Substitutions in a helical minibinder against FliJ

The site on the flagellar protein FliJ from Rhodospirillales posed a problem of mixed chemistry: its long helical surface interleaved nonpolar side chains with acidic and basic ones, all facing a two-helix binder. Every structure and outcome here was computed, and none was measured in an assay.

Target sequence: MKTPIDSIVRVHSWKLDEAQQKLADLESLAIKLEQDIEKLDAEVLKEQDFAAQHPDMAQTYPAYAEAARERRKRLETSIEEVMTLKAIAQQELHEIYQDLKKYEEAQANDIKRQKDVLKKKEQAAFDEMGMQQYRRRKASENN

Starting binder: MTREELREALDEAIEIFAEREEKMRETLREVRKSGNKELRRIYEADYRRFKVIADNFIEELMEELEDDEE

Folding the sequences together gives this model.
């Protein structure tokens, strides 16, 4: 049988799943952006070495380096944005988890109360059955 | 579950989802200002997932209210 607590636990469980997926996506994006910066830095070093070995190509390096610097700045800005949002998402996940634990405890307490009520009803029914058997036996003995 | 208990659960769930939706819309507006298209895509997908979950849950509770009426 469903109770209001069961529904609230399900709501918070779904919120937790959603928050976990968003955090995973943000972590994957952060890793990708960090890898993009590493690839860019390696590319810049390779182009710098090539320009140093080929003087006829050295005139094109300043334009390349300026473009690479601008691209790196955009990657850095993106990483900062992602890390800020990731920290917010981590805090949201923590709060949702704490709420879920609170409602799960309330759910467990409600289940315990329901079991205690049923146990009392079963004991009362068993006691009544025994009294009926006693009365029946007593009546037949008197006849 | 009693009809009154189901109505209370429905009302609380609507409030929880409405509050979460408002926060998600505020964040999405800020993320849409970002130059990072993948970041916008992540948060747009998150909002779509939320809407599906919220709509399904509310529909499920409304069906339970109808079943309890007979």
């Amino acid at each position: 049988m469903k109770t209001p607590i069961d529904s609230i636990v399900r709501v918070h469980s779904w919120k937790l799943d959603e928050a976990q997926q968003k955090l995973a996506d943000l972590e994957s994006l952060a890793i990708k952006l960090e890898q993009d910066i590493e690839k860019l830095d390696a590319e810049v070093l390779k182009e710098q070495d090539f320009a140093a070995q080929h003087p006829d190509m050295a005139q094109t390096y300043p334009a390349y380096a300026e473009a690479a610097r601008e691209r790196r700045k955009r990657l850095e800005t993106s990483i900062e944005e992602v890390m800020t949002l990731k920290a917010i998402a981590q805090q949201e996940l923590h709060e949702i988890y704490q709420d879920l634990k609170k409602y799960e405890e309330a759910q467990a307490n409600d289940i315990k109360r329901q079991k205690d009520v049923l146990k009392k009803k079963e004991q009362a029914a068993f006691d009544e059955m025994g009294m009926q058997q006693y009365r029946r036996r007593k009546a037949s003995e008197n006849n | 579950m009693t009809r009154e208990e189901l109505r209370e659960a429905l009302d609380e769930a609507i409030e929880i989802f409405a509050e979460r939706e408002e926060k998600m819309r505020e964040t999405l507006r800020e993320v849409r200002k970002s130059g990072n298209k993948e970041l916008r895509r992540i948060y747009e997908a998150d909002y779509r997932r939320f809407k599906v979950i919220a709509d399904n849950f509310i529909e499920e509770l409304m069906e339970e209210l109808e079943d309890d009426e007979e």

Each variant was made from, and compared with, the baseline, meaning the best design up to that point. All substitutions were in the binder.

I42K was predicted to destabilize the complex severely. In the second helix, I42 had rested against target D25, L26 and L29, whereas the lysine variant had no reliable placement. Even with an aspartate nearby, a charge probably suited the two leucines poorly.

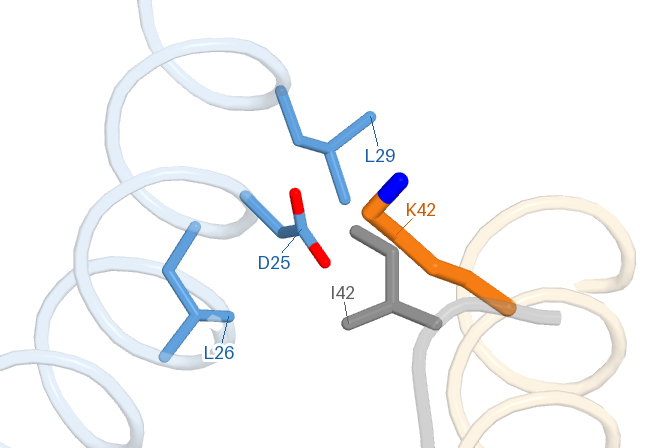
I42K beside target D25, L26 and L29, with the old side chain gray, the new one orange and target residues blue, as in all close-ups. These views use one predicted model apiece and draw its polar contacts as dashes; some don't hold up in repeat predictions, and the text doesn't count them.

A9F was predicted to be tolerated, without improving on the baseline. The first-helix alanine had touched target P4, and phenylalanine reached I8 as well. There was apparently room for a ring, but little reward for it.

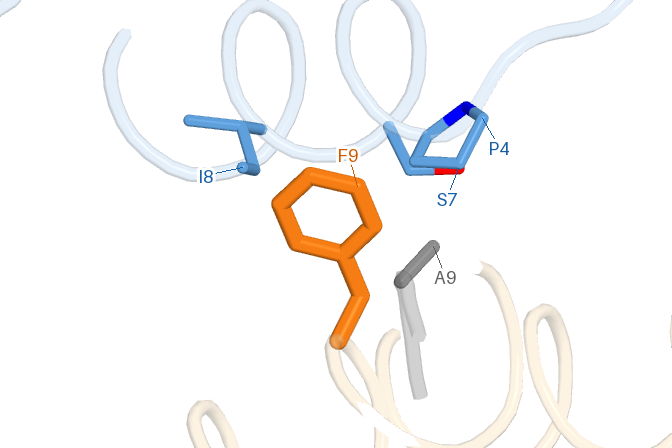
A9F with target P4, S7 and I8.

V31Q was expected to reduce affinity. Valine, late in the first helix, had packed against target L85; glutamine only grazed L85 and E81, and binder S34 lost its hydrogen bond to E81. A polar amide was probably a poorer partner for the leucine.

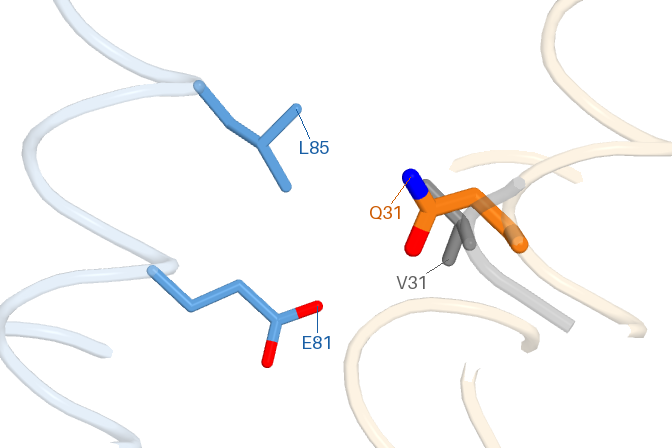
V31Q near target E81 and L85.

I53G was predicted to stabilize the complex and became the baseline. The second-helix isoleucine had lain against target W14. Glycine hardly touched it, but binder F17 and F50 now packed there. Removing the branched side chain may have let these rings reach the indole, outweighing glycine's usual cost in a helix.

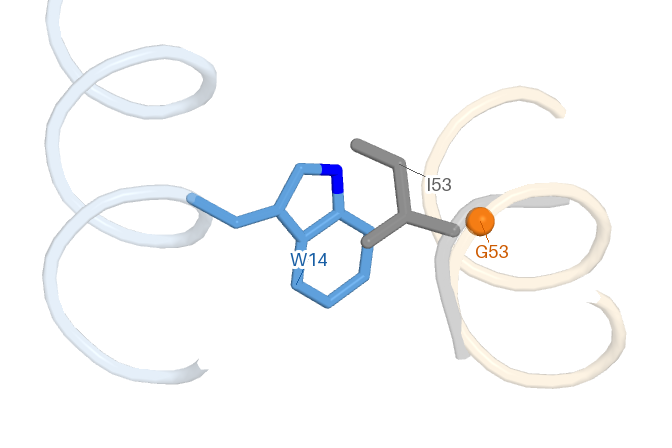
I53G next to target W14.

D46F was predicted to be highly damaging. The second-helix aspartate had formed a salt bridge with target K22, and with phenylalanine no dependable binding arrangement emerged. Losing the charge pair, adding bulk, or both could have been responsible.

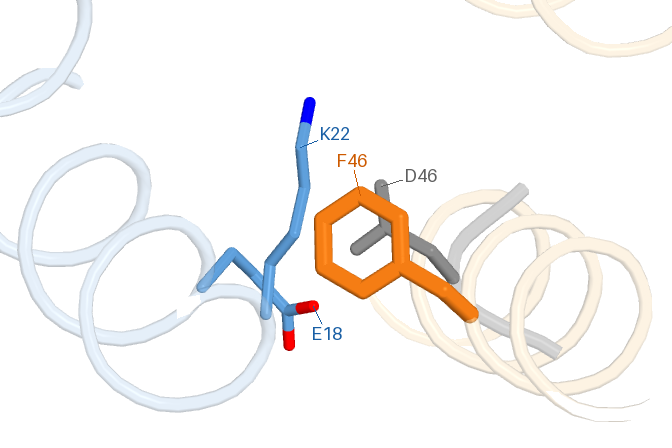
D46F with target E18 and K22.

With E60Y, affinity was expected to fall. Glutamate, late in the second helix, had paired with target R10, while tyrosine merely brushed K2 and S7. Several first-helix contacts also disappeared. This basic stretch of the target seemed to prefer a carboxylate to a neutral ring.

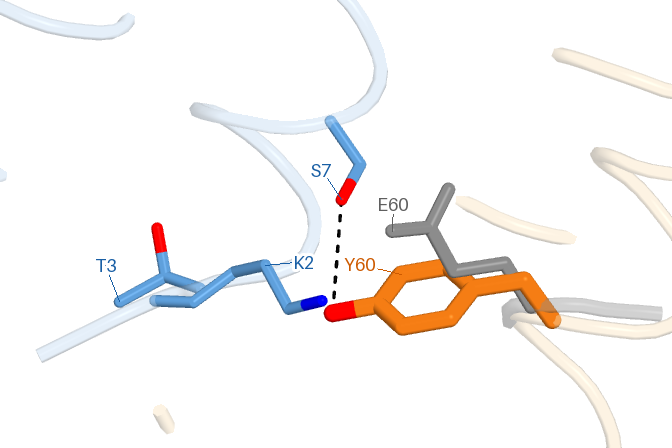
E60Y near target K2, T3 and S7, with the old binder laid onto the new pose.

N36T+L39Q was predicted to destabilize the complex greatly. N36, in the connecting loop, had only skimmed target S78 and E81, but L39 had packed against L29, E81 and L85. The variant could not be placed with confidence. Putting an amide among leucines was the likelier cause, though the substitutions were not separated.

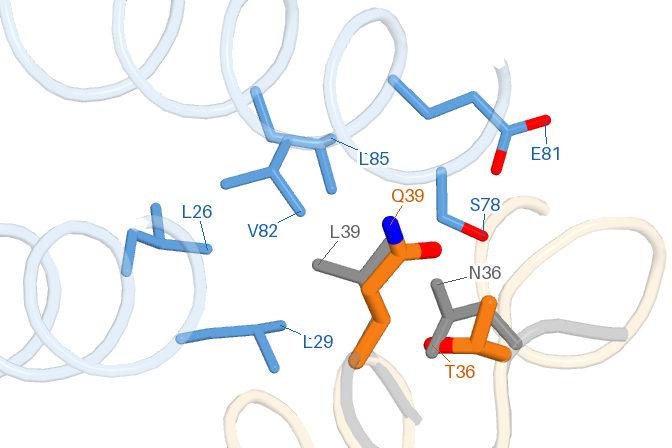
N36T+L39Q with target L26, L29, S78, E81, V82 and L85.

E38D+F57H left expected affinity about unchanged. Early in the second helix, aspartate kept the glutamate's contact with target L29 and formed a salt bridge with K32. Farther along, histidine exchanged the phenylalanine's contacts with target S7, R10 and V11 for W14. Gains and losses may have cancelled, and the baseline stayed.

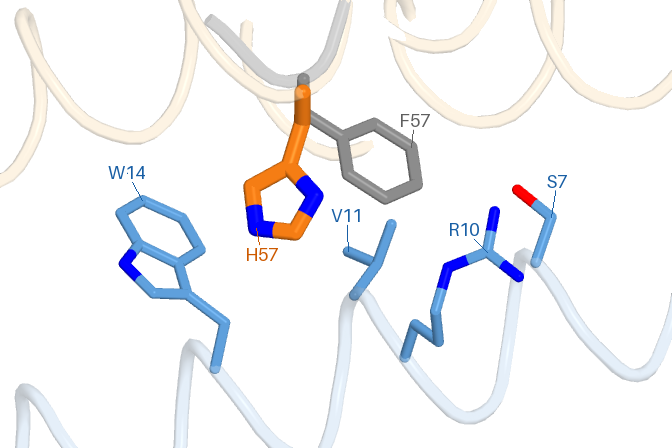
F57H among target S7, R10, V11 and W14.

E12Q+R49L was predicted to be neutral. Glutamine in the first helix touched target I8 just as glutamate had. The second-helix arginine had made only glancing contacts, including target E18 and D25, and leucine barely reached W14. Neither original charge appeared essential in this setting.

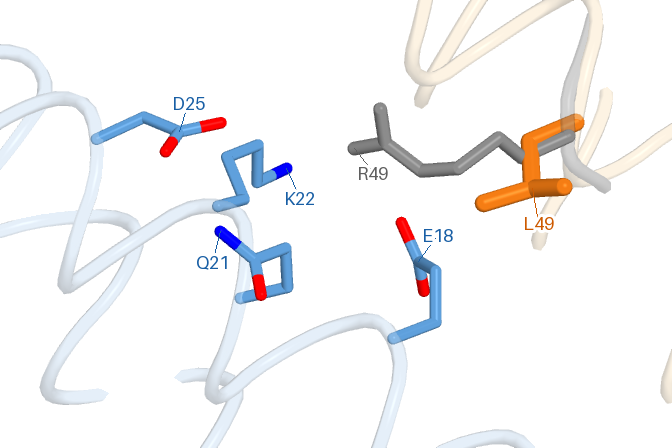
R49L facing target E18, Q21, K22 and D25.

A large loss of affinity was expected for L39H+E60D. Leucine had sat against target L29, E81 and L85, and glutamate had paired with R10; the variant yielded no trustworthy pose. Histidine brought polarity to a largely nonpolar patch and aspartate shortened the acid's reach, so either might have contributed.

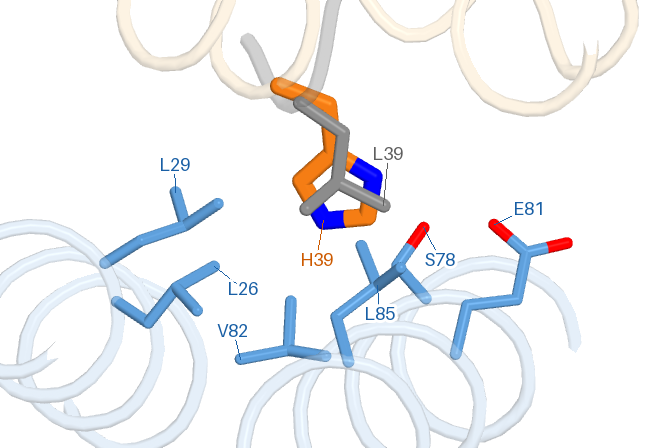
L39H with target L26, L29, S78, E81, V82 and L85.

Y43L was predicted to be damaging. The second-helix tyrosine had spanned target K22, L26 and L85, whereas leucine scarcely met K22 and L85. Binder R20 also lost its salt bridge to target E92. Nonpolar character alone seemed insufficient without the ring's reach.

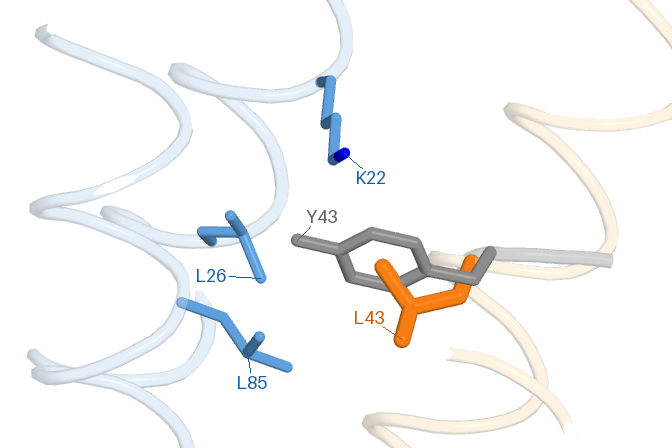
Y43L beside target K22, L26 and L85.

F17W+F50L was predicted to destabilize the complex. In the first helix, tryptophan kept the phenylalanine's contacts with target V11 and W14 and added K15, but leucine in the second helix largely lost W14. The binder shifted, giving up contacts near the target's N terminus. Reshaping the aromatic cluster may have caused this, though neither substitution was tested alone.

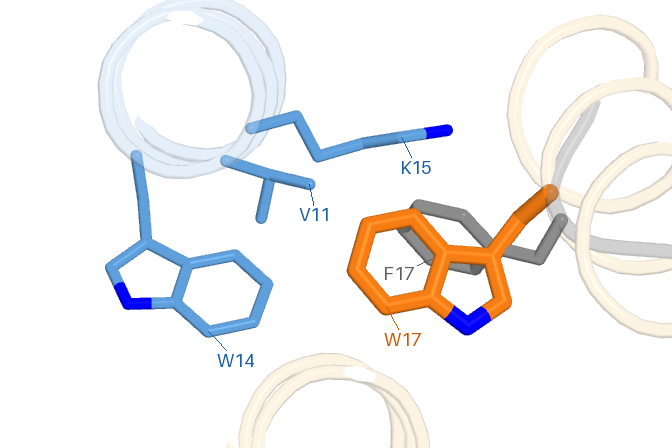
F17W with target V11, W14 and K15, the old binder laid onto the new pose.

A54S was predicted to be tolerated, with no gain. Both alanine and serine at this second-helix position lay at the fringe of target W14, so the added hydroxyl apparently had little to do.

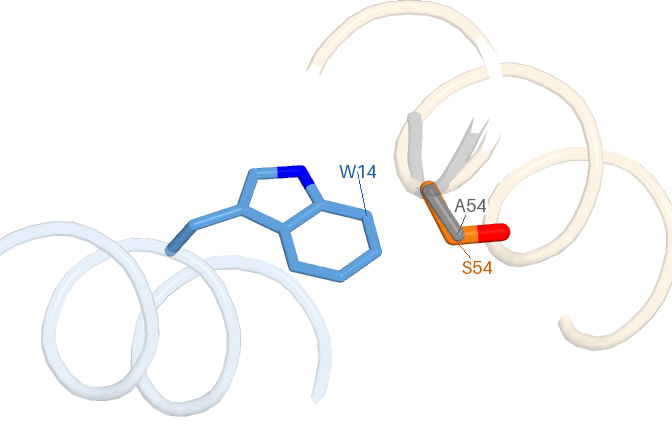
A54S near target W14.

T27Q was expected to enhance affinity, and it joined I53G in the baseline. The first-helix threonine had made no consistent target contact, while glutamine hydrogen-bonded to target K22 and E92. Its longer side chain probably bridged the gap, with an amide able to accept from lysine and donate to glutamate.

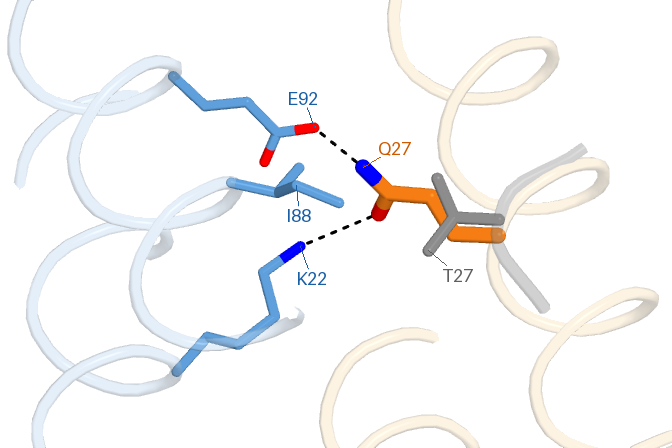
T27Q with target K22, I88 and E92.

L39F made no appreciable difference to predicted stability and was not kept. Phenylalanine touched the same target residues as leucine: L29, E81, V82 and L85. Set beside the variants carrying glutamine or histidine here, this suggested that nonpolar character mattered more than exact shape.

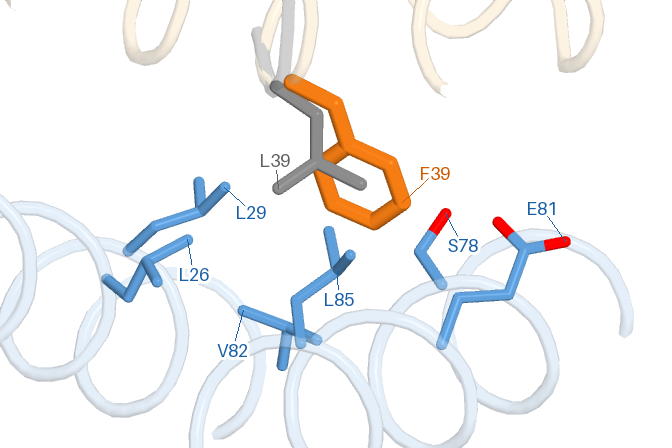
L39F among target L26, L29, S78, E81, V82 and L85.

A9T+I16W was predicted to be advantageous, and both first-helix substitutions entered the baseline. Threonine contacted target I8 and Y103, where alanine had touched P4. Tryptophan lay against target W14 and K15, where isoleucine had met I8, V11 and K15. Binder M1, L6 and L10 gained contacts too, although Q27 lost its bond to target E92. Broader packing along this helix plausibly explained the gain, which could not be assigned to either substitution.

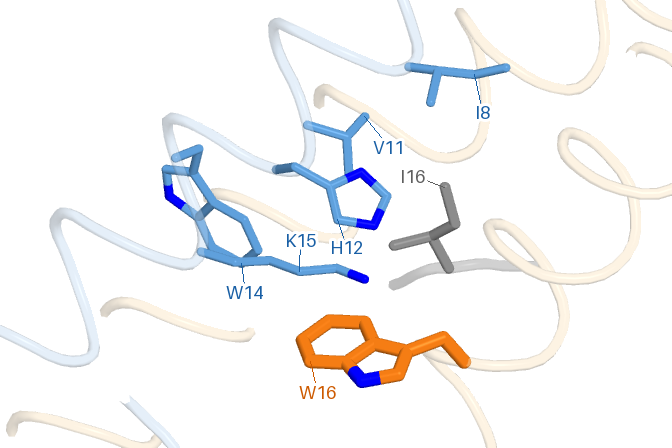
I16W with target I8, V11, H12, W14 and K15.

Affinity was expected to drop with L6A+N56R. Near the binder's N terminus, leucine had packed against target I5, which alanine no longer reached, and neighboring contacts with target I8, Y103 and A106 were lost. Position 56, in the second helix, made no lasting target contact with either side chain. This pointed toward lost nonpolar packing without excluding an effect of arginine.

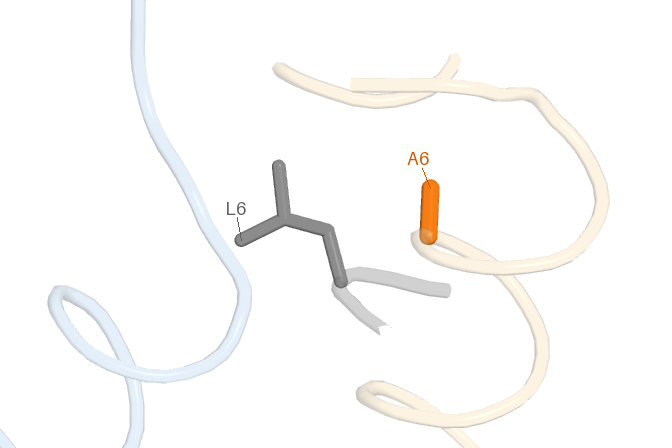
L6A, with the old binder laid onto the new pose and no target residue close enough to be drawn.

F57H+L61N was predicted to destabilize the complex markedly. Late in the second helix, histidine retained target V11 and W14 but lost R10, while asparagine traded the leucine's packing on V11 for a hydrogen bond to S7. Binder W16 also lost contact with target W14. F57H had been tolerated alongside E38D, which cast suspicion on L61N, but the baseline had changed since then.

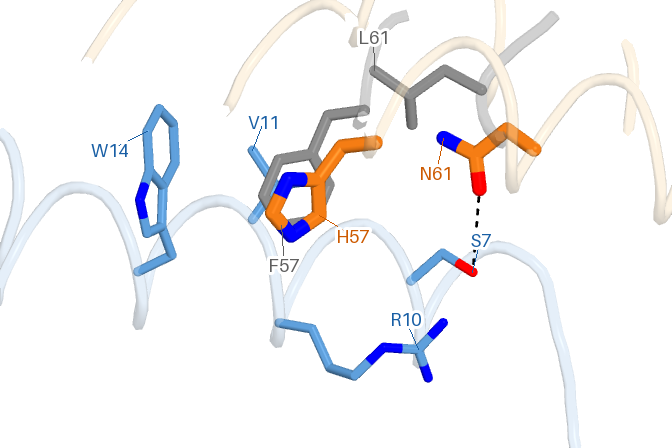
F57H+L61N with target S7, R10, V11 and W14.

The best design overall carried A9T+I16W+T27Q+I53G. It was predicted to be far better than the starting binder, with a confidently modelled interface.

Final binder: MTREELRETLDEAIEWFAEREEKMREQLREVRKSGNKELRRIYEADYRRFKVGADNFIEELMEELEDDEE

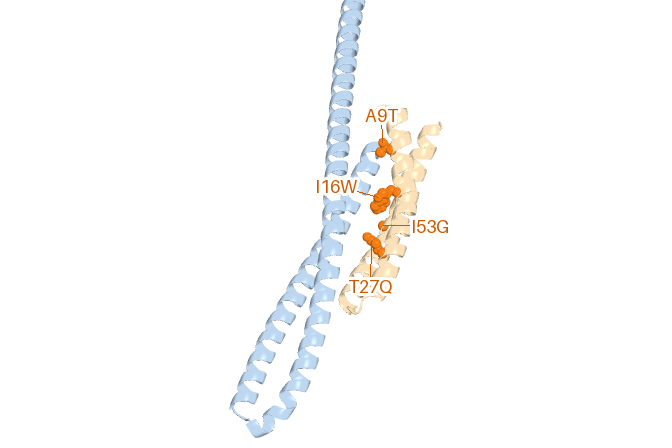
The whole final complex, with the target pale blue, the binder pale orange and the side chains that differ from the start as orange spheres.

The predictions favored nonpolar cover for two regions of this target. Around target L26, L29 and L85, that meant binder V31, I42, leucine or phenylalanine at 39, and the long ring of Y43. Around target V11 and W14, it meant binder W16, F17, F57 and L61, with glycine at 53 apparently leaving room and F50 best retained. Binder L6 and T9 extended the packing to target I5, I8 and Y103, although these, like several of the aromatic choices, were tested only in combination when outcomes changed.

Among polar residues, the predictions favored those that reached a complementary partner: binder D46 and Q27 for target K22, and binder E60 for target R10. They disfavored replacing those acids with aromatic rings, putting charged or polar side chains against the leucine patch, and shortening side chains that spanned a nonpolar contact.